# Shaping a minibinder against a beta-trefoil lectin-like domain

The target was a ricin-type beta-trefoil lectin-like domain from *Streptoalloteichus hindustanus*. Its site combined strands and loops, with exposed hydrophobic side chains among polar and charged ones.

Target sequence: MKARTATRMALSSLAAVVLTLSLLGSSASAAPDVATPVPPPNQVELADAVRLVNHVSDKCLDVEHGRVEDRTPLIQWRCTPWAYNQMFSFKDKTVIGDFTYVKIVAKHSEKCLSVETNRPSNGARVLQDTCRNEASQWWYTHTEPDGRLAFHNLFTETWMGVAGSSKHDGTAVIVWAGGPDDQKWHPRKVTAG

Starting binder, 63 residues: MSKILEILLNLIIEKIKYIPFYSGKYDLNDPEDLKEFIKEAIEVVKETAERYRDPIIKELKKQ

Structure prediction before any mutation:
């Protein structure tokens, strides 16, 4: 048991040497969100924000309809310039062992990304919720050699991805066992204007 | 208490809290179900302590 645990910790430590934040330049994305645009806030609040672009779909992580309520789902949606509900920052960086954990904060609502905890981990929805000291709001950030990010939830022990590896607007963002390429996200800095 | 130990204790508490939600089978007023629930809770503690053993030891050594 200890040998297997030490081996997992050692392998995990190789994966966990992680650079977080602000490594890559932003790319502008195409059409605006036609439903309900969320106006941008004070530009100072955007200095450390990124959009997170899904590797498979080229769509952005998005808080559904720009709502500010607790438990609003995360979806993928076409990347929309200045859509504040597609902008996220990483807060409360905490190193546990060889892993760097963060809170992922939606800029428009200042709420933390969380996961449904009252159901099996595979397929649980990612939601925004009032920030609090809960395990489901801590995300290990893993950086691929090419700079793509993957996010592993402390509570569910599964990775943020897109349901069914879909390329459609509005598809749910969920957590799932590792493997699919839709669990890789390209960070793009929000350009201060 | 250290911030890291608080995070790990909250992880344990939260996993235990949701054991009945996942199974749906525990009536905690039934002595046999309570016994099975306690066995699962002990496994959560053991598994979490094993997974995070090195960080836990590191934080305790700061005393």
């Amino acid at each position: 048991m200890k040998a297997r645990t030490a081996t997992r910790m050692a392998l995990s430590s190789l994966a966990a040497v992680v650079l977080t934040l602000s490594l890559l330049g932003s790319s502008a994305s195409a059409a605006p969100d036609v439903a309900t645009p969320v106006p941008p806030p004070n530009q100072v609040e955007l200095a450390d924000a990124v959009r997170l672009v899904n590797h498979v779909s080229d769509k952005c992580l998005d808080v559904e309809h720009g709502r500010v309520e607790d438990r609003t789902p995360l979806i993928q949606w076409r990347c929309t310039p200045w859509a504040y509900n597609q902008m996220f920052s990483f807060k409360d960086k905490t190193v546990i062992g060889d892993f760097t954990y963060v809170k992922i904060v939606a800029k428009h609502s200042e709420k933390c990304l969380s996961v449904e905890t009252n159901r099996p981990s595979n397929g649980a929805r990612v939601l925004q919720d009032t920030c609090r000291n809960e395990a489901s709001q801590w995300w290990y950030t893993h950086t691929e050699p090419d700079g793509r990010l993957a996010f592993h939830n402390l509570f569910t022990e599964t990775w943020m991805g897109v349901a069914g590896s879909s390329k459609h607007d509005g598809t749910a963002v969920i957590v799932w066992a590792g493997g699919p390429d839709d669990q890789k996200w390209h960070p793009r800095k929000v350009t201060a204007g | 208490m250290s911030k890291i130990l608080e995070i790990l204790l909250n992880l344990i508490i939260e996993k235990i809290k949701y054991i009945p939600f996942y199974s749906g089978k525990y009536d905690l007023n039934d002595p046999e179900d309570l016994k099975e629930f306690i066995k699962e809770a002990i496994e959560v503690v053991k598994e979490t302590a094993e997974r995070y053993r090195d960080p836990i030891i590191k934080e305790l050594k700061k005393q």

The binder laid its first helix across the target's Ile96, Trp138, Ala135 and Phe155, reaching the loop from Thr117 to Pro120. Its second helix met the target's Ile96, Gly97 and Glu157. Throughout, residues numbered 92 or higher belong to the target, and the rest to the binder.

All structures and binding changes were computed with a model, not measured. Each variant was made from the best design so far, called the template.

## 1. Glu14Ile + Pro20Gly

Glu14, on the first helix, lay against the target's Glu134, Ala135 and Phe155 and hydrogen-bonded to the Ala135 backbone. Pro20 had no lasting target contact. Predicted binding after these substitutions improved, and the variant became the template.

Ile14 rested on Ala135 and Phe155, and the binder shifted. Asn10 moved its backbone hydrogen bond from Asn133 to Ala135, Ile4 reached Thr94, and Tyr18 left Thr117. A hydrophobic side chain probably suited Phe155 better than a carboxylate did, although removing a helical proline may also have mattered.

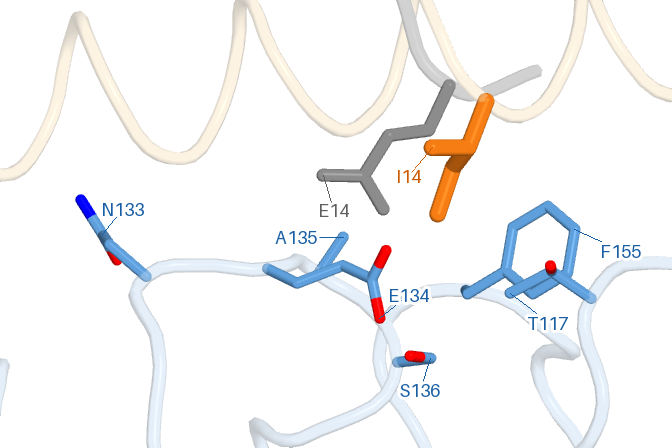
Glu14Ile, with the old side chain gray, the new one orange, and target residues including Glu134, Ala135 and Phe155 blue. These views use one predicted model apiece and draw its polar contacts as dashes; some don't hold up in repeat predictions, and the text doesn't count them.

## 2. Lys3Leu + Tyr22Glu

Lys3 hydrogen-bonded to the target's Thr94 and leaned on Trp138, while Tyr22 touched Asn118. Bearing both substitutions, the binder was predicted to bind with about unchanged strength, so the template stayed.

Leu3 still met Trp138, and Glu22 still met Asn118. Hydrophobic contact from the leucine may have offset the lost hydrogen bond.

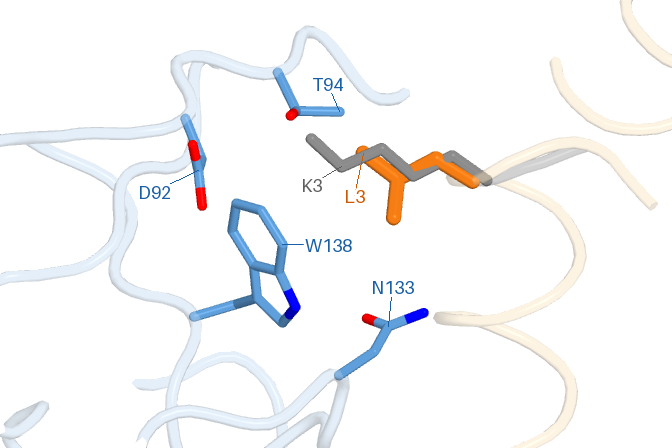
Lys3Leu beside the target's Asp92, Thr94 and Trp138.

## 3. Ile14Val + Tyr52Glu

Ile14 sat on the target's Ala135 and Phe155, and Tyr52, on the second helix, covered Ile96. This form was predicted to grip the target far less tightly and was dropped.

No reliable complex emerged. Valine offers less hydrophobic surface, and glutamate would put a charge beside Ile96, so either could have been responsible.

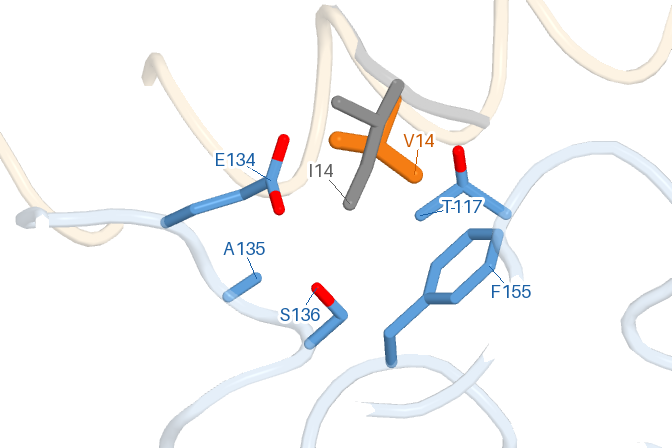
Ile14Val overlaid on the template's pose, near the target's Ala135 and Phe155.

## 4. Lys15Thr + Tyr22His

Lys15 lay along the target's Phe155 and formed a salt bridge with Glu157; Tyr22 touched Asn118. Modelled binding deteriorated sharply, and the template was kept.

The binder could not be placed with confidence. Threonine lacks lysine's reach and charge, a plausible cause, though the histidine's share was unknown.

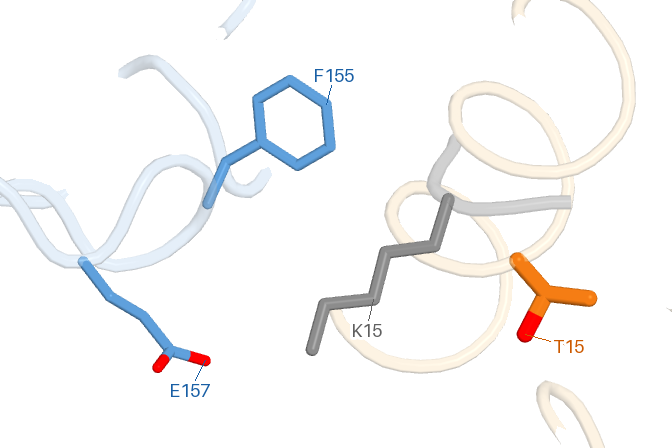
Lys15Thr overlaid on the template's pose, with the target's Phe155 and Glu157.

## 5. Asn10Ser + Phe21Asn

Asn10 contacted the target's Glu134 and hydrogen-bonded to the Ala135 backbone, whereas Phe21 no longer had a steady partner. With these substitutions, the binder was predicted to bind more strongly, and it became the template.

Ser10 preserved the asparagine's interactions, while Lys3 gained packing against Thr94 and Tyr18 against Arg119. The shorter serine may have let the helix settle closer, but replacing the idle phenylalanine could also have helped.

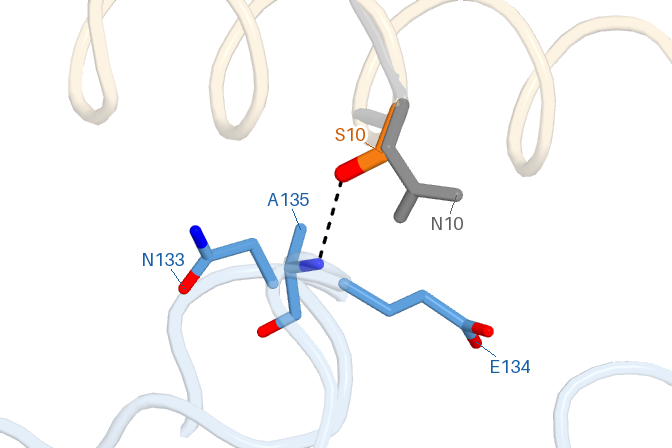
Asn10Ser near the target's Asn133, Glu134 and Ala135, with the old binder overlaid on the new pose.

## 6. Ile14Met + Tyr22Glu

Ile14 now touched the target's Glu134 and Phe155, and Tyr22 remained on Asn118. This form gripped less tightly in the model and was set aside.

Met14 additionally reached Thr117 and Ser136, and Glu22 kept Asn118, but Ser10 lost Glu134. The longer side chain may have disturbed its neighbour, or the glutamate may have been a poor replacement for an aromatic ring in this template.

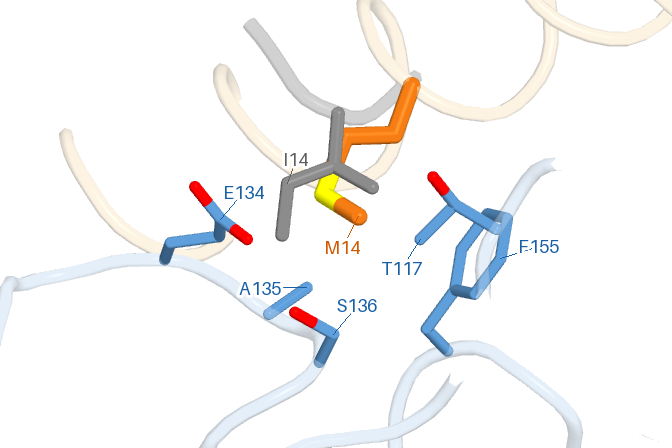
Ile14Met among the target's Thr117, Glu134, Ser136 and Phe155.

## 7. Ile14Met + Arg51Lys

Ile14, against the target's Glu134 and Phe155, was replaced together with Arg51, which formed a salt bridge from the second helix to Glu157. Computed binding remained comparable, leaving the template in place.

Lys51 maintained the bridge, and Met14 contacted Thr117, Ser136 and Phe155. Methionine thus seemed tolerable, hinting that Tyr22Glu contributed to the previous loss, but its extra reach brought no evident benefit.

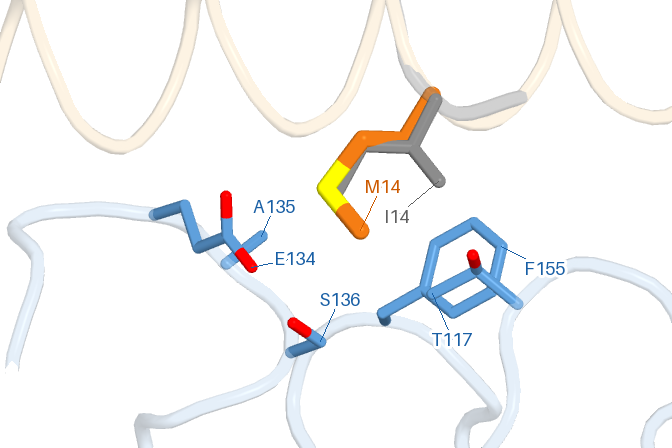
Ile14Met beside the target's Thr117, Ser136 and Phe155.

## 8. Glu6Ile + Leu11Ile

Glu6 touched and hydrogen-bonded to the target's Asn133, and Leu11 nestled against Ala135 and Phe155. Carrying both isoleucines, the binder was predicted to bind far less strongly and was discarded.

The model found no dependable arrangement. Ile6 could not supply the side-chain hydrogen bond, and branching near the backbone may have made Ile11 fit poorly.

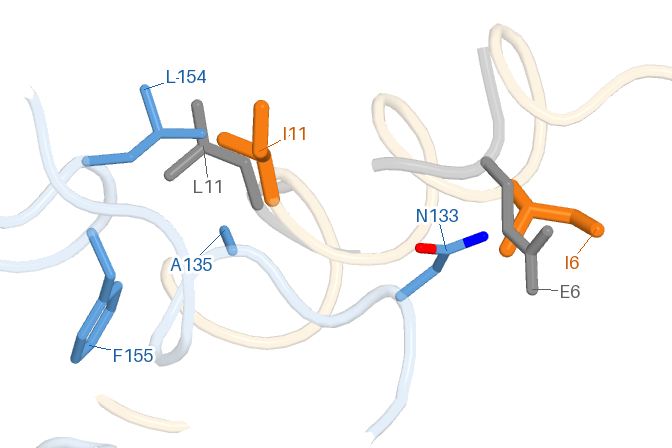
Glu6Ile + Leu11Ile overlaid on the template's pose, near the target's Asn133, Ala135 and Phe155.

## 9. Lys3Tyr + Lys15Leu

Lys3 paired with the target's Asp92 and hydrogen-bonded to Thr94, while Lys15 engaged Phe155 and Glu157. The predicted grip of this form was far weaker, and the template stood.

Its position on the target was uncertain. Each substitution removed a positive charge facing a carboxylate, which probably explained the loss.

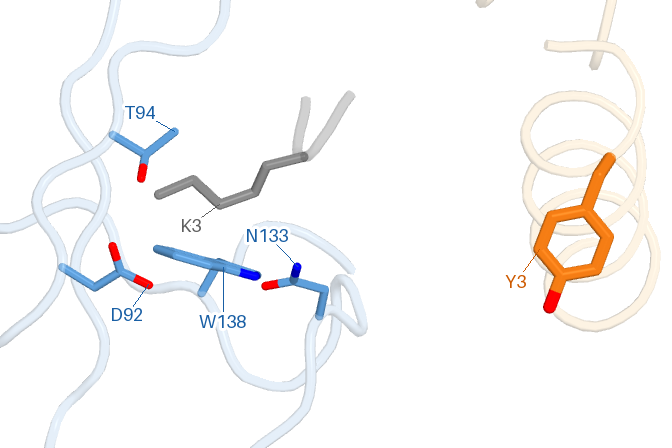
Lys3Tyr overlaid on the template's pose, near the target's Asp92, Thr94 and Trp138.

## 10. Lys3Arg + Glu6Lys

Lys3 held the target's Asp92 and Thr94, and Glu6, a helical turn away, held Asn133. Predicted binding after these substitutions deteriorated greatly, so neither was kept.

There was no trustworthy complex to inspect. Since arginine conserved the charge, the reversal at position 6 seemed the likelier cause, though arginine's bulk could have contributed.

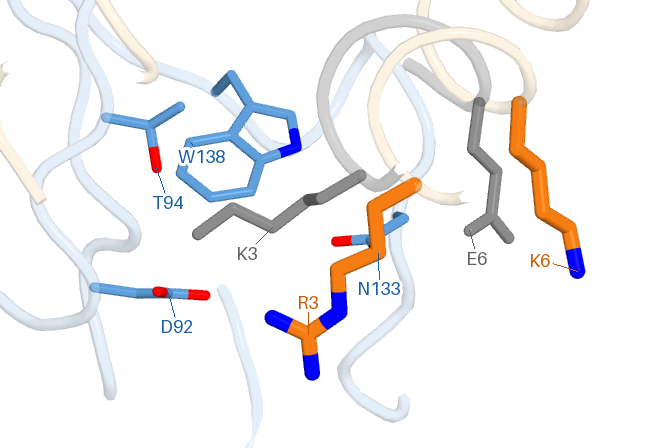
Lys3Arg + Glu6Lys overlaid on the template's pose, near the target's Asp92, Thr94 and Asn133.

## 11. Glu6Pro + Leu8Met

Glu6 hydrogen-bonded to the target's Asn133, and Leu8 only grazed Ile96. Bearing this pair, the binder bound far less strongly in the model and was rejected.

Met8 settled against Ile96, but Pro6 scarcely reached Asn133. The binder shifted, separating Ile4 from Thr94 and breaking the salt bridge from Lys3 to Asp92. Proline probably distorted the start of the helix, besides removing the hydrogen bond.

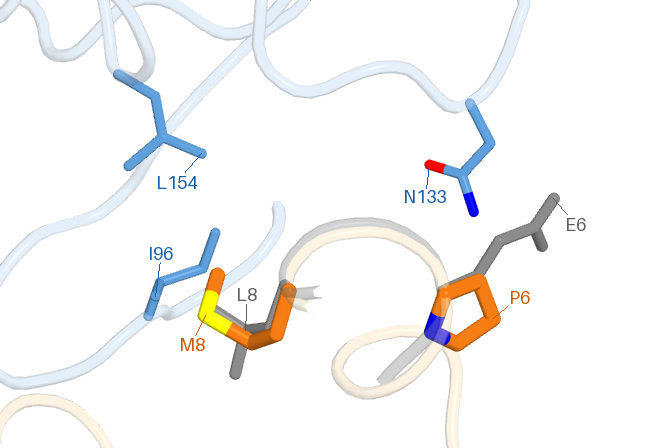
Glu6Pro + Leu8Met near the target's Ile96 and Asn133, with the old binder overlaid on the new pose.

## 12. Glu6Arg + Arg51Ile

Glu6 engaged the target's Asn133, and Arg51 paired with Glu157. This form was predicted to hold the target far less tightly, and the template was retained.

No convincing binding mode appeared. Isoleucine could not form the salt bridge, and Glu6 was again missing; both losses may have counted.

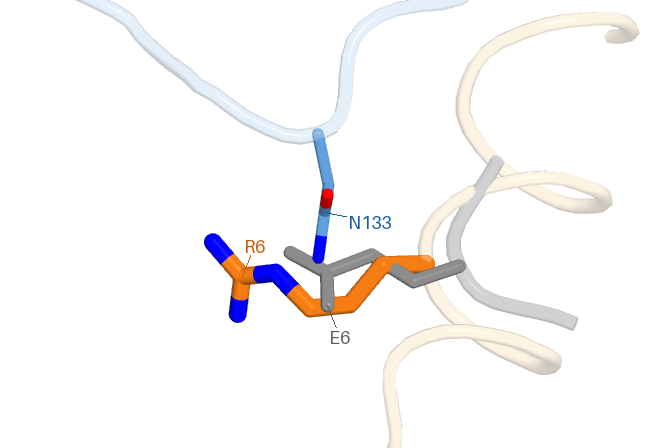
Glu6Arg overlaid on the template's pose, beside the target's Asn133.

## 13. Asn29Arg + Asp30Pro

Asn29 and Asp30 lay in the binder's loop, without persistent target contacts. Computed binding deteriorated steeply, and the variant was dropped.

The new residues also made no steady contact, so the interface offered no explanation. Perhaps the altered loop supported the helices less well.

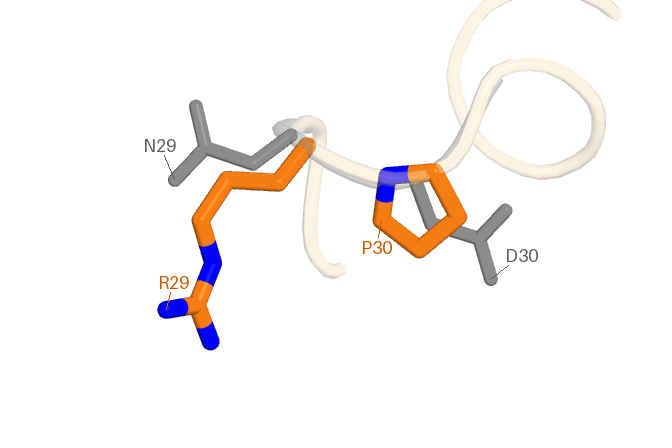
Asn29Arg + Asp30Pro, with the old binder overlaid on the new pose and no target residue near enough to draw.

## 14. Leu11Phe + Tyr18Ala

Leu11 sat on the target's Ala135 and Phe155, and Tyr18 spanned Asn118, Arg119 and Pro120. With both replaced, the binder was expected to bind much less strongly, so the template stayed.

Phe11 kept the leucine's partners, but Ala18 lost the target loop, the binder moved, and Lys15 lost its bridge to Glu157. The larger ring may have displaced the helix just as removing the tyrosine loosened it.

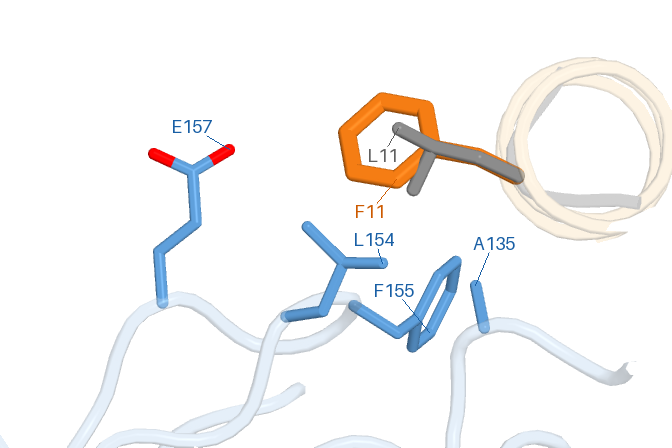
Leu11Phe beside the target's Ala135, Leu154, Phe155 and Glu157.

## 15. Ile14Phe + Lys15Arg

Both original residues flanked the target's Phe155, with Ile14 also touching Glu134 and Lys15 pairing with Glu157. This form had a looser predicted grip and was not adopted.

Phe14 added Thr117 and Ser136, and Arg15 preserved the lysine's interactions, yet Ile4 left Thr94. The combined bulk may have hindered seating further along the helix.

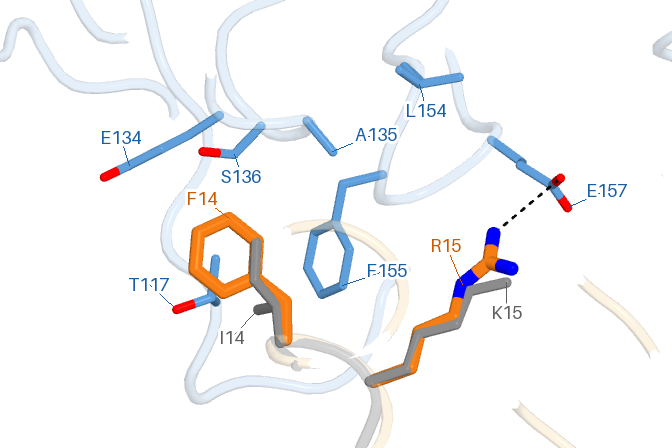
Ile14Phe + Lys15Arg near the target's Glu134, Phe155 and Glu157, with the old binder overlaid on the new pose.

## 16. Ser10Asn + Arg51Lys

Ser10 touched the target's Glu134 and hydrogen-bonded to the Ala135 backbone, while Arg51 bridged to Glu157. Modelled binding deteriorated severely, and the template was unchanged.

Those interactions survived, but the binder shifted and Ile4 lost Thr94. Because Arg51Lys had been tolerated in variant 7, the larger asparagine was the likelier cause, although it was never tested alone.

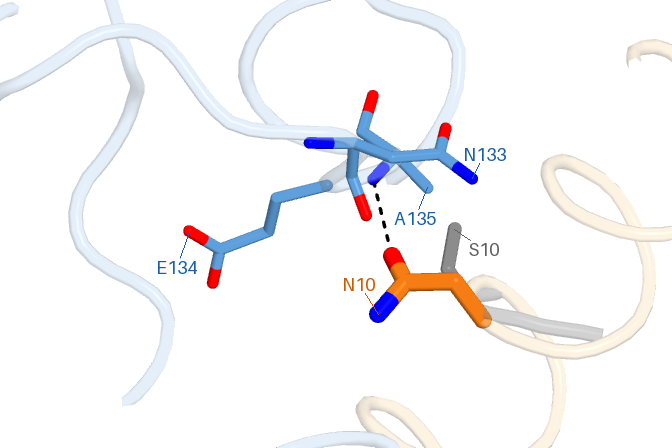
Ser10Asn near the target's Asn133, Glu134 and Ala135, with the old binder overlaid on the new pose.

## The best design and what the target wanted

Variant 5 was best overall, carrying Glu14Ile + Pro20Gly and Asn10Ser + Phe21Asn. Its predicted binding was far better than the starting binder's, and its interface was modelled with confidence.

Final sequence: MSKILEILLSLIIIKIKYIGNYSGKYDLNDPEDLKEFIKEAIEVVKETAERYRDPIIKELKKQ

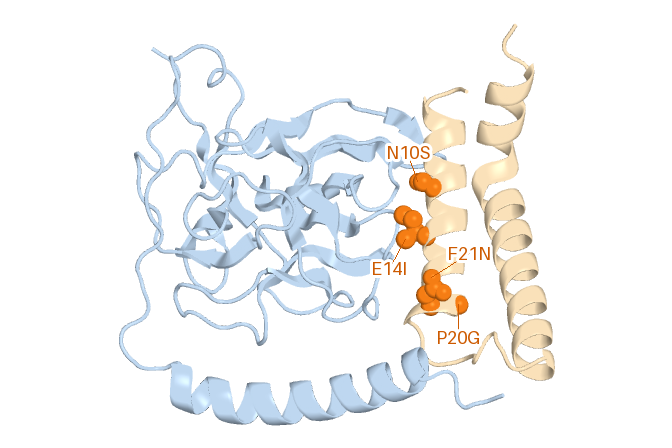
The final complex, with the target pale blue, the binder pale orange, and side chains differing from the start as orange spheres.

The predictions favored a hydrophobic centre on the binder: Ile7 against the target's Ile96 and Trp138, medium-sized Leu11 and Ile14 around Phe155, and Tyr52 over Ile96. Around it, they favored small, polar Ser10 at the Ala135 backbone, Glu6 at Asn133, and aromatic Tyr18 on the loop from Asn118 to Pro120. Positive side chains at 15 and 51 complemented the target's Glu157, as Lys3 did Asp92, although leucine at 3 had been tolerated in an earlier template.

Because substitutions came in pairs, these individual preferences remained inferences. On that footing, the predictions argued against replacing Glu6, removing the charges facing Glu157, putting an acid beside Ile96, crowding Phe155 with larger rings, or introducing proline into the first helix or the connecting loop.